# Helix recognition at the surface of an archaeal Lrp/AsnC regulator

A surface that mixes hydrophobic side chains, exposed backbone and charged groups poses a problem of compensation: a binder must cover the nonpolar parts while replacing the water it strips from the polar ones. This site, on an archaeal Lrp/AsnC family transcriptional regulator, offers all of these across a helix, strands and adjoining loops.

Target sequence: MDEIDMKILDILREDAKTPYYRIAEKVGIGTTTVHSRIQKLIKEGIIERFTTLINYEKLGYDAFFVLGLSVEPDKIEDVAKKISEYDEVQMVGVTTGAHDIVVEVLGENNKTIGKFINEKIKTIEGVRLNPGSIDISFFTEIYKHTHGIKLVK

Starting minibinder, 70 residues: GLSAEKRYENMAMKVYVYLISQDNDKYDYDDILYMLEEADEDGDGYVTLEEFKKYAPEDVTEAYKEVLNQ

A model of the two together, with the target as the first chain:
Amino acid sequence: MDEIDMKILDILREDAKTPYYRIAEKVGIGTTTVHSRIQKLIKEGIIERFTTLINYEKLGYDAFFVLGLSVEPDKIEDVAKKISEYDEVQMVGVTTGAHDIVVEVLGENNKTIGKFINEKIKTIEGVRLNPGSIDISFFTEIYKHTHGIKLVK
Amino acid sequence: GLSAEKRYENMAMKVYVYLISQDNDKYDYDDILYMLEEADEDGDGYVTLEEFKKYAPEDVTEAYKEVLNQ
């Protein structure tokens, strides 16, 4: 991967629908070369997939929380994999510090997500049931929610 | 800057999650939200423990106390 590939990635990160001829102009190469470089980045797994960022709040999804879970040490991987199967779950990470697993959850409202936590998360074998074993945090303000960094200075 | 309604919703969810983490399934989220809304005499979104005791069962009041100390 060279500087040209990094420039292509930076352009696509800002707008993946950027036409290849416009990418070619910005980078200073031929359009067919842009196409072949992108195909190679996909084949090598550097570009994992194309997807869409959706503003779910405008669709009525008003509940967005972070859960911190205390989990039996020998169950952490199994619990994380089970949690990752639920559509309400946006991210699952095994962490250090105060929690064993951190989960981002999205849903329509607090009642619906509360039931989800009680019925689907709390019931997973290995999730501890004691004071603070399921901790919840809200985002009162979100100033940035992006993935990645600029590759070319 | 949260509205009073958003403060009730956030606090109700914290209390609810605390209760279910202790395997207390006696209340749903709406029950907790209602208790907080009724206890707020000033309507400013902040409910003292003393205000809350008037409208909530002892197990919910204890959960509220613990959440306030977090």

All structures and outcomes here are computed predictions, and none has been checked by experiment. The binder meets the target mainly through its first helix. Every change is made in the binder, and each mutant is built from and compared with the current lead, initially the starting design.

1. N10A with Y29W is predicted to impair binding severely. In the current lead, N10 rests on target F138, while Y29 lies against target N110 and K111 and hydrogen-bonds to the former. Alanine offers less surface and tryptophan lacks the phenolic hydroxyl, so either could be responsible. The mutant cannot be placed reliably on the target.

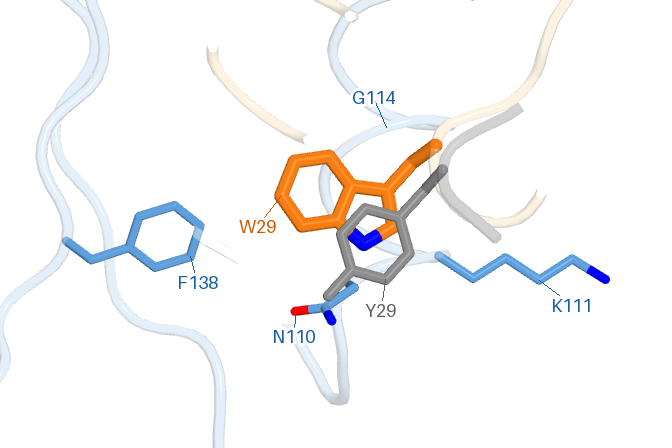
Y29W near target N110, K111 and F138, with the old side chain gray, the new one orange and target residues blue. The close-ups each come from a single predicted structure, whose polar contacts are dashed; the text follows the consensus of the predictions, so the two can differ.

2. With E9F and D25E, the modelled interaction gets much weaker. Beforehand, E9 makes a backbone hydrogen bond to target N110, and loop residue D25 forms a salt bridge with target K122. Both could survive in principle, but no dependable complex emerges, leaving the loss unexplained.

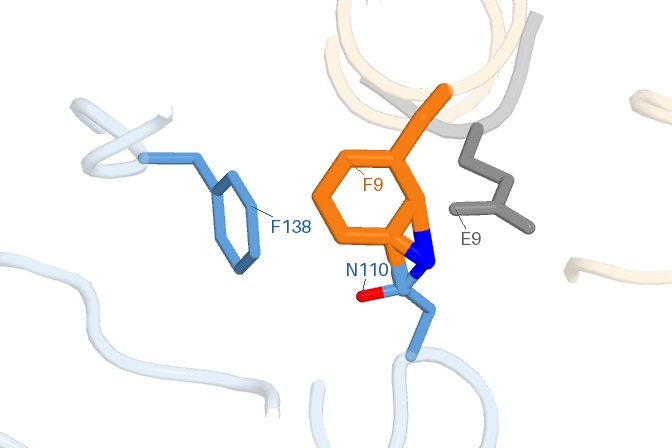
E9F beside target N110 and F138.

3. The Y16F, V17F mutant is far less likely to bind, by the model. Midway along the first helix, Y16 covers target G114 and V17 meets target I134 and I136. The mutant's placement is uncertain. A ring may be too bulky for the valine's position, although removal of the tyrosine hydroxyl could also matter.

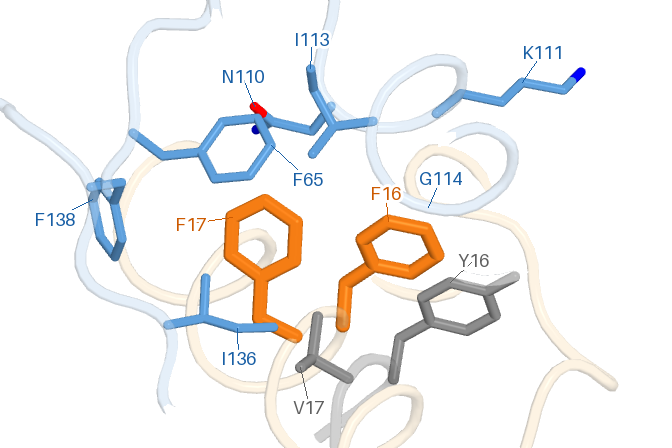
V17F and Y16F among target F65, I113, G114 and I136.

4. K14W, V17K, S21Y and Q70S give a mutant far inferior by the score. The binder shifts: K17 pairs with target D135, Y21 makes its backbone hydrogen bond with target G132 instead of N130, and Y16 reaches target I113, I136 and F138. Meanwhile W14 and S70 have no lasting contact, and E9, N10 and M13 lose their respective links to target N110, F138 and F65. The new contacts apparently cannot repay those surrendered.

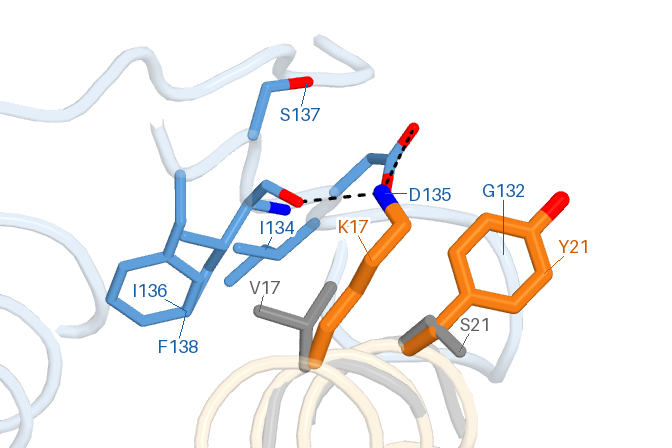
S21Y and V17K near target G132, D135 and I136, with the old binder laid onto the new pose.

5. For K6L with Q22N, the predicted effect is strongly negative. K6 only grazes target D62, whereas Q22, at the end of the first helix, leans on target P131. The shorter amide may fall short of the proline, but there is no trustworthy mutant structure to support this.

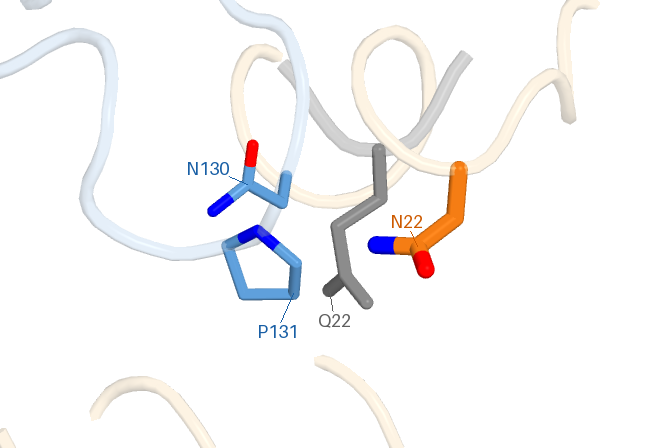
Q22N beside target N130 and P131.

6. K14A and S21A together are predicted to improve binding. A14 gives up the lysine's hydrogen bond to the backbone of target I136 but still touches target F138. Like the serine, A21 contacts target I134 and bonds backbone to backbone with target N130. Alanine favors helices and is cheap to desolvate, which may explain the pair's advantage. This mutant becomes the current lead.

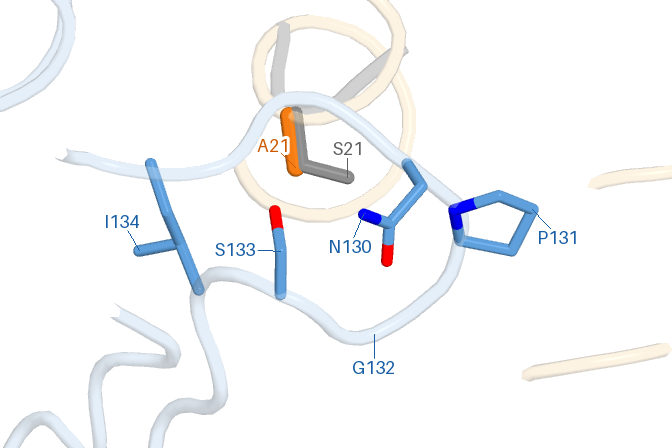
S21A with target residues N130 through I134.

7. Q22Y with D28E makes the modelled interaction much weaker. Q22 lies on target P131, while loop residue D28 has no persistent partner in the current lead. The bulky ring is thus a plausible cause, but the mutant has no well-defined binding mode and the changes cannot be separated.

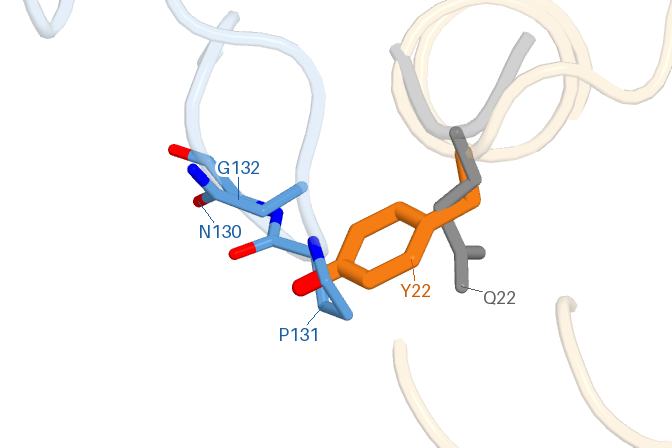
Q22Y near target N130, P131 and G132, with the mutant laid onto the earlier design's pose.

8. The combination M13L, Y18E, D40G and E66I is superior by the score. L13 stays against target F65, N110, I113 and I136, though it leaves target G114 and F138. E18 retains the contact with target P131 and adds a hydrogen bond to the backbone of target G132, a suitable partner for a carboxylate. G40 makes no regular contact, and I66 merely brushes target P131.

Elsewhere, G1 and N10 gain hydrogen bonds to target E141 and N110, respectively, while Y29 loses its bond to target N110. At target K122, I20 trades a backbone hydrogen bond for packing, and D25 loses its salt bridge. No single change can take the credit, and all four are carried forward.

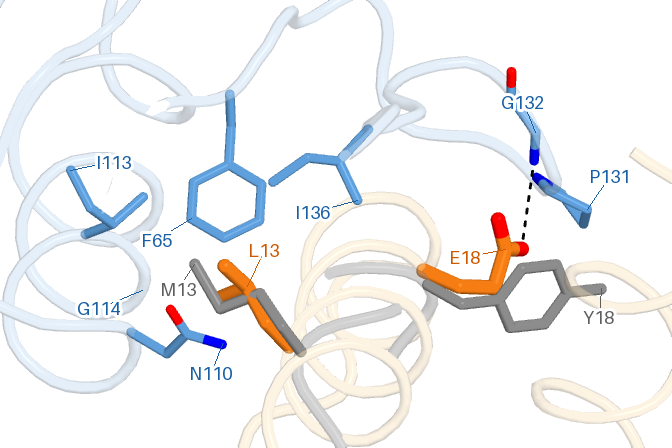
M13L and Y18E with target F65, I113, P131, G132 and I136.

9. E18D with I66A leaves the design less likely to bind, by the model. D18 engages neither target P131 nor G132, A66 loses the faint touch on target P131, and G1 no longer bonds to target E141. Since aspartate preserves the charge, the lost contacts suggest that reach matters at position 18.

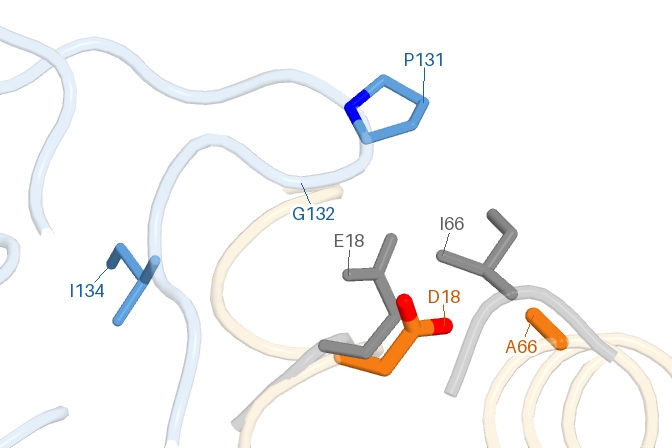
E18D and I66A near target P131, G132 and I134.

10. The predicted effect of N10L with V17L is heavily negative. In the current lead, N10 bonds to target N110 and touches target F138, and V17 sits on target I134 and I136. The mutant finds no convincing placement. Leucine cannot reproduce the amide's hydrogen bond, and its different branching may fit the valine's site poorly.

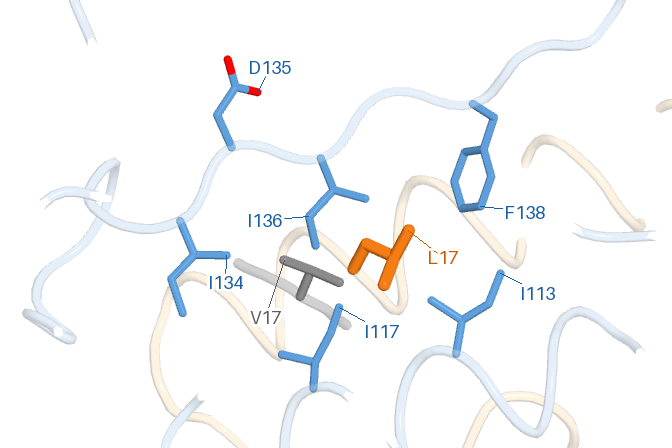
V17L among target I113, I117, I134 and I136.

11. Together, E9R, N10H, E18R and I20T are predicted to impair binding greatly. E9 and N10 had bonded to target N110, E18 to target G132, and I20 had nestled against target I117, N118 and K122. Charge reversals and reduced hydrophobic surface are both possible causes, which the unreliable mutant complex cannot distinguish.

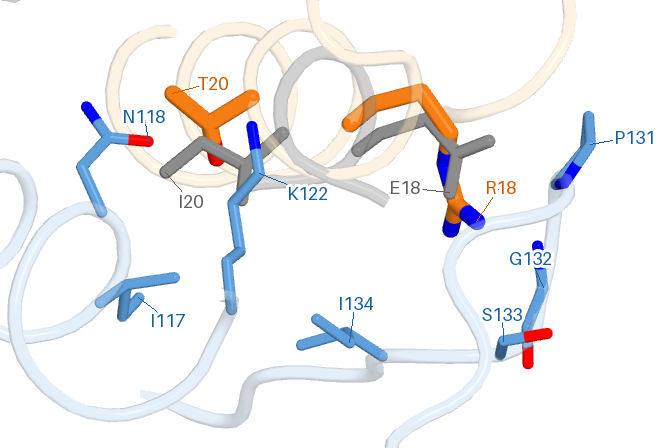
I20T and E18R with target I117, N118, K122, P131 and G132.

12. A mutant carrying N10I, L13M, A21N and I66D is inferior by the score. I10 keeps target F138 but loses the bond to target N110, M13 adds target F138 to the leucine's contacts, and D66 leaves target P131. N21 gains hydrogen bonds to target S133 and I134, and Y29 regains its bond to target N110. However, G1, Q22 and D23 release target E141, P131 and L129, respectively. Accommodating asparagine may disturb the neighboring end of the helix.

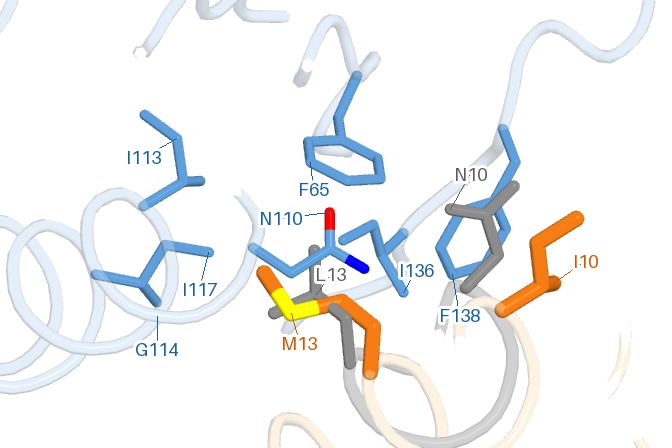
L13M and N10I with target F65, N110, I113 and F138.

13. With Y16L and Y29W, the design is much less likely to bind, by the model. No credible complex replaces the one in which Y16 covers target G114 and Y29 meets target N110 and K111. Glycine leaves a flat patch that may suit a ring better than leucine, but Y29W, shared with mutant 1, could equally account for the result.

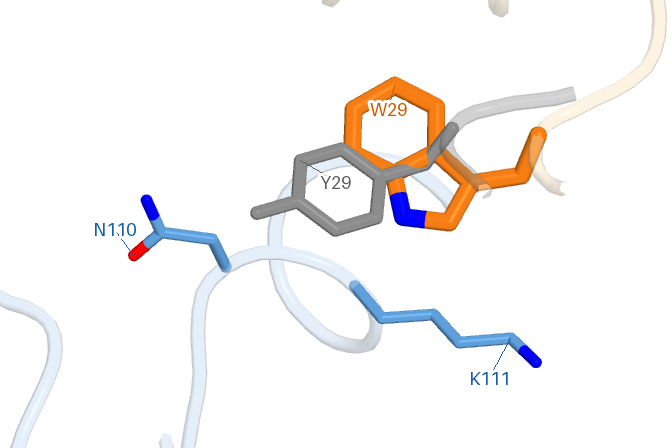
Y29W beside target N110 and K111, with the mutant laid onto the earlier design's pose.

14. The modelled interaction gets far weaker with E9A and A21D. A9 preserves the backbone hydrogen bond to target N110. D21 leaves target I134 and acquires hydrogen bonds to the backbone of target N130, G132 and S133, while E18 and Q22 lose target P131 and E18 also loses target G132. The aspartate may compete with E18 for this loop while paying heavily to shed water.

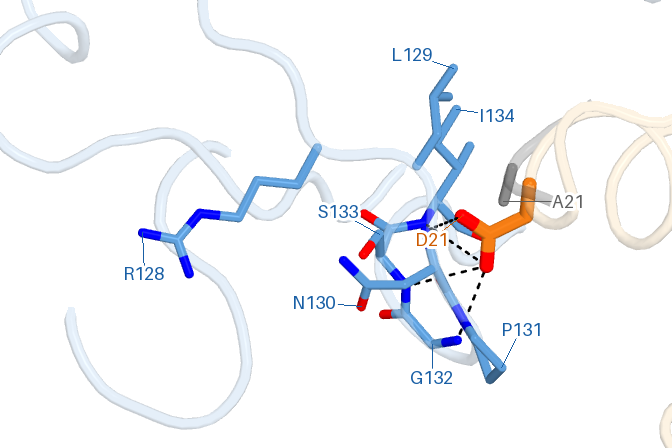
A21D alongside target residues R128 through I134.

15. N10R with A21H has a large negative predicted effect, and the bound arrangement becomes doubtful. Both changes enlarge compact residues: N10 lies by target N110 and F138, and A21 by target N130 and I134. Crowding at either position is a reasonable inference.

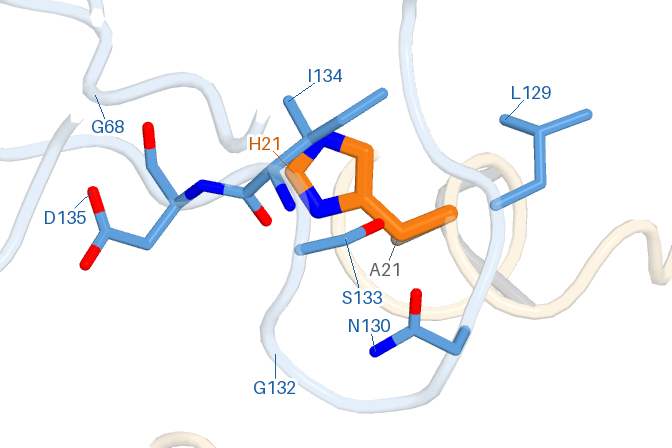
A21H near target N130, S133 and I134, with the mutant laid onto the earlier design's pose.

16. M11A with K53A makes the design more likely to bind, by the model. M11 only skims target F138, and neither A11 nor either residue at position 53, in the third helix, holds a contact. The contacts do not explain the gain, though alanine's helical preference might contribute. Both changes enter the current lead.

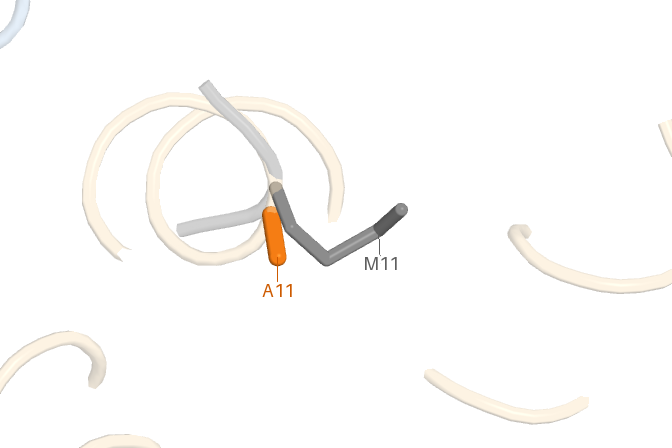
M11A, with no target residue close enough to be drawn.

17. K6L and V17Q yield a mutant far inferior by the score, with no secure position on the target. K6 is marginal, just reaching target D62 and N110, but V17 lies along target I134, D135 and I136. A longer, polar side chain probably suits that strand poorly, although K6L, also present in mutant 5, cannot be cleared.

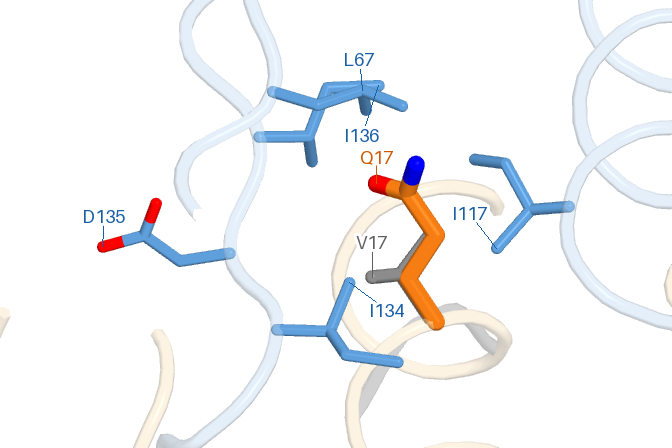
V17Q near target I134, D135 and I136, with the mutant laid onto the earlier design's pose.

18. For L2K with K6T, the predicted effect is essentially neutral. The packing of L2 against target T140 gives way to glancing contacts between K2 and target F139 and T140, and T6 loses the lysine's light touch. This edge of the interface appears tolerant. The current lead is retained.

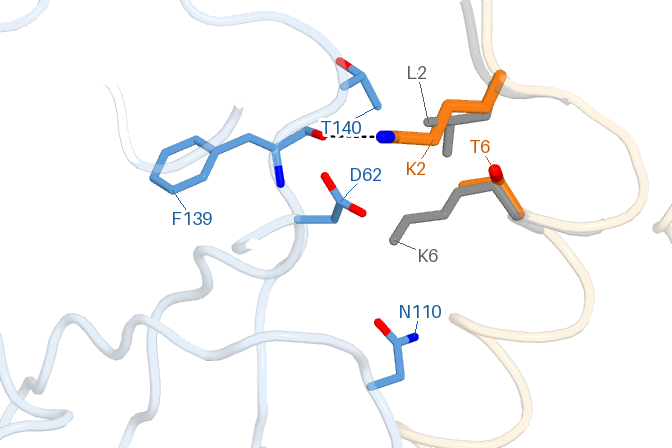
L2K and K6T with target D62, N110, F139 and T140.

19. L13H with E18V is predicted to impair binding sharply. In the current lead, L13 occupies the largely hydrophobic patch of target F65, N110, I113, I136 and F138, and E18 bonds to target G132. Histidine would bring polar atoms into that patch, and valine's side chain cannot accept a hydrogen bond. Either may explain why no reliable complex is obtained.

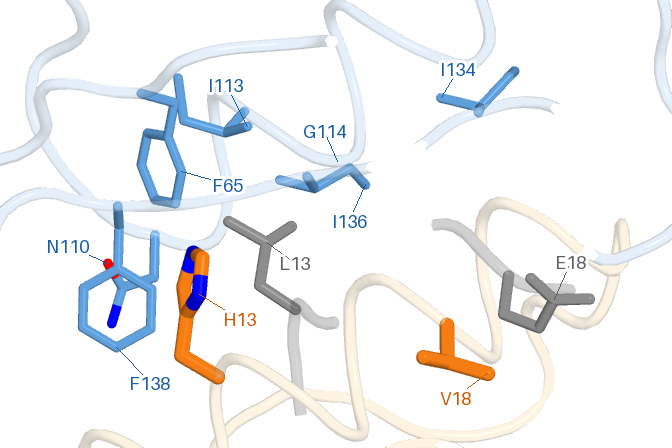
L13H and E18V with target F65, I113, I134, I136 and F138.

The best design is mutant 16, which is far superior to the start by the score and has a confidently predicted interface. It carries M11A, M13L, K14A, Y18E, S21A, D40G, K53A and E66I.

Final sequence: GLSAEKRYENAALAVYVELIAQDNDKYDYDDILYMLEEAGEDGDGYVTLEEFAKYAPEDVTEAYKIVLNQ

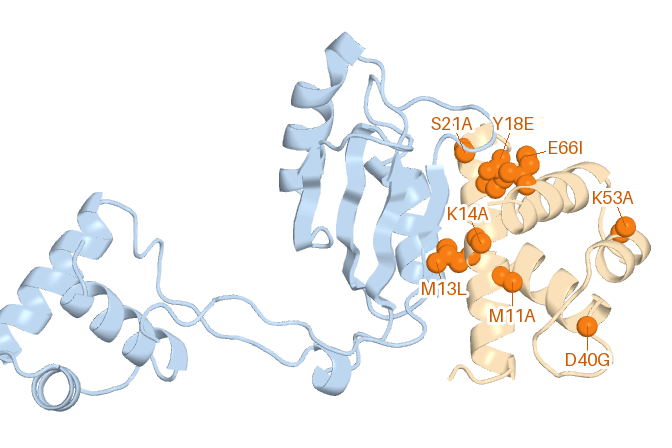
The whole final complex, with the target pale blue, the binder pale orange and side chains that differ from the start as orange spheres.

The predictions favor a helix with a compact nonpolar face. Binder L13 fills the patch around target F65, I113 and I136, V17 lies on the strand at target I134 to I136, and I20 meets target I117. Alanines at positions 14 and 21 complete this face, against target F138 and I134. Tyrosines flank it, Y16 over target G114 and Y29 against target N110 and K111.

At the rim, the model prefers polar groups of suitable length: N10 for target N110, E18 for the backbone of target G132, and Q22 beside target P131. Binder carboxylates D23 and D30 answer target K122 and K111, respectively.

Because changes always come in groups, preferences at single positions remain inferences. The predictions consistently argue against enlarging V17, replacing N10, or putting large or charged residues at position 21, and they also caution against histidine at 13, tryptophan at 29 and shortening E18. Additional hydrogen bonds are not enough on their own: mutants that gain them while unseating the helix or its contact with target P131 are predicted to bind less well.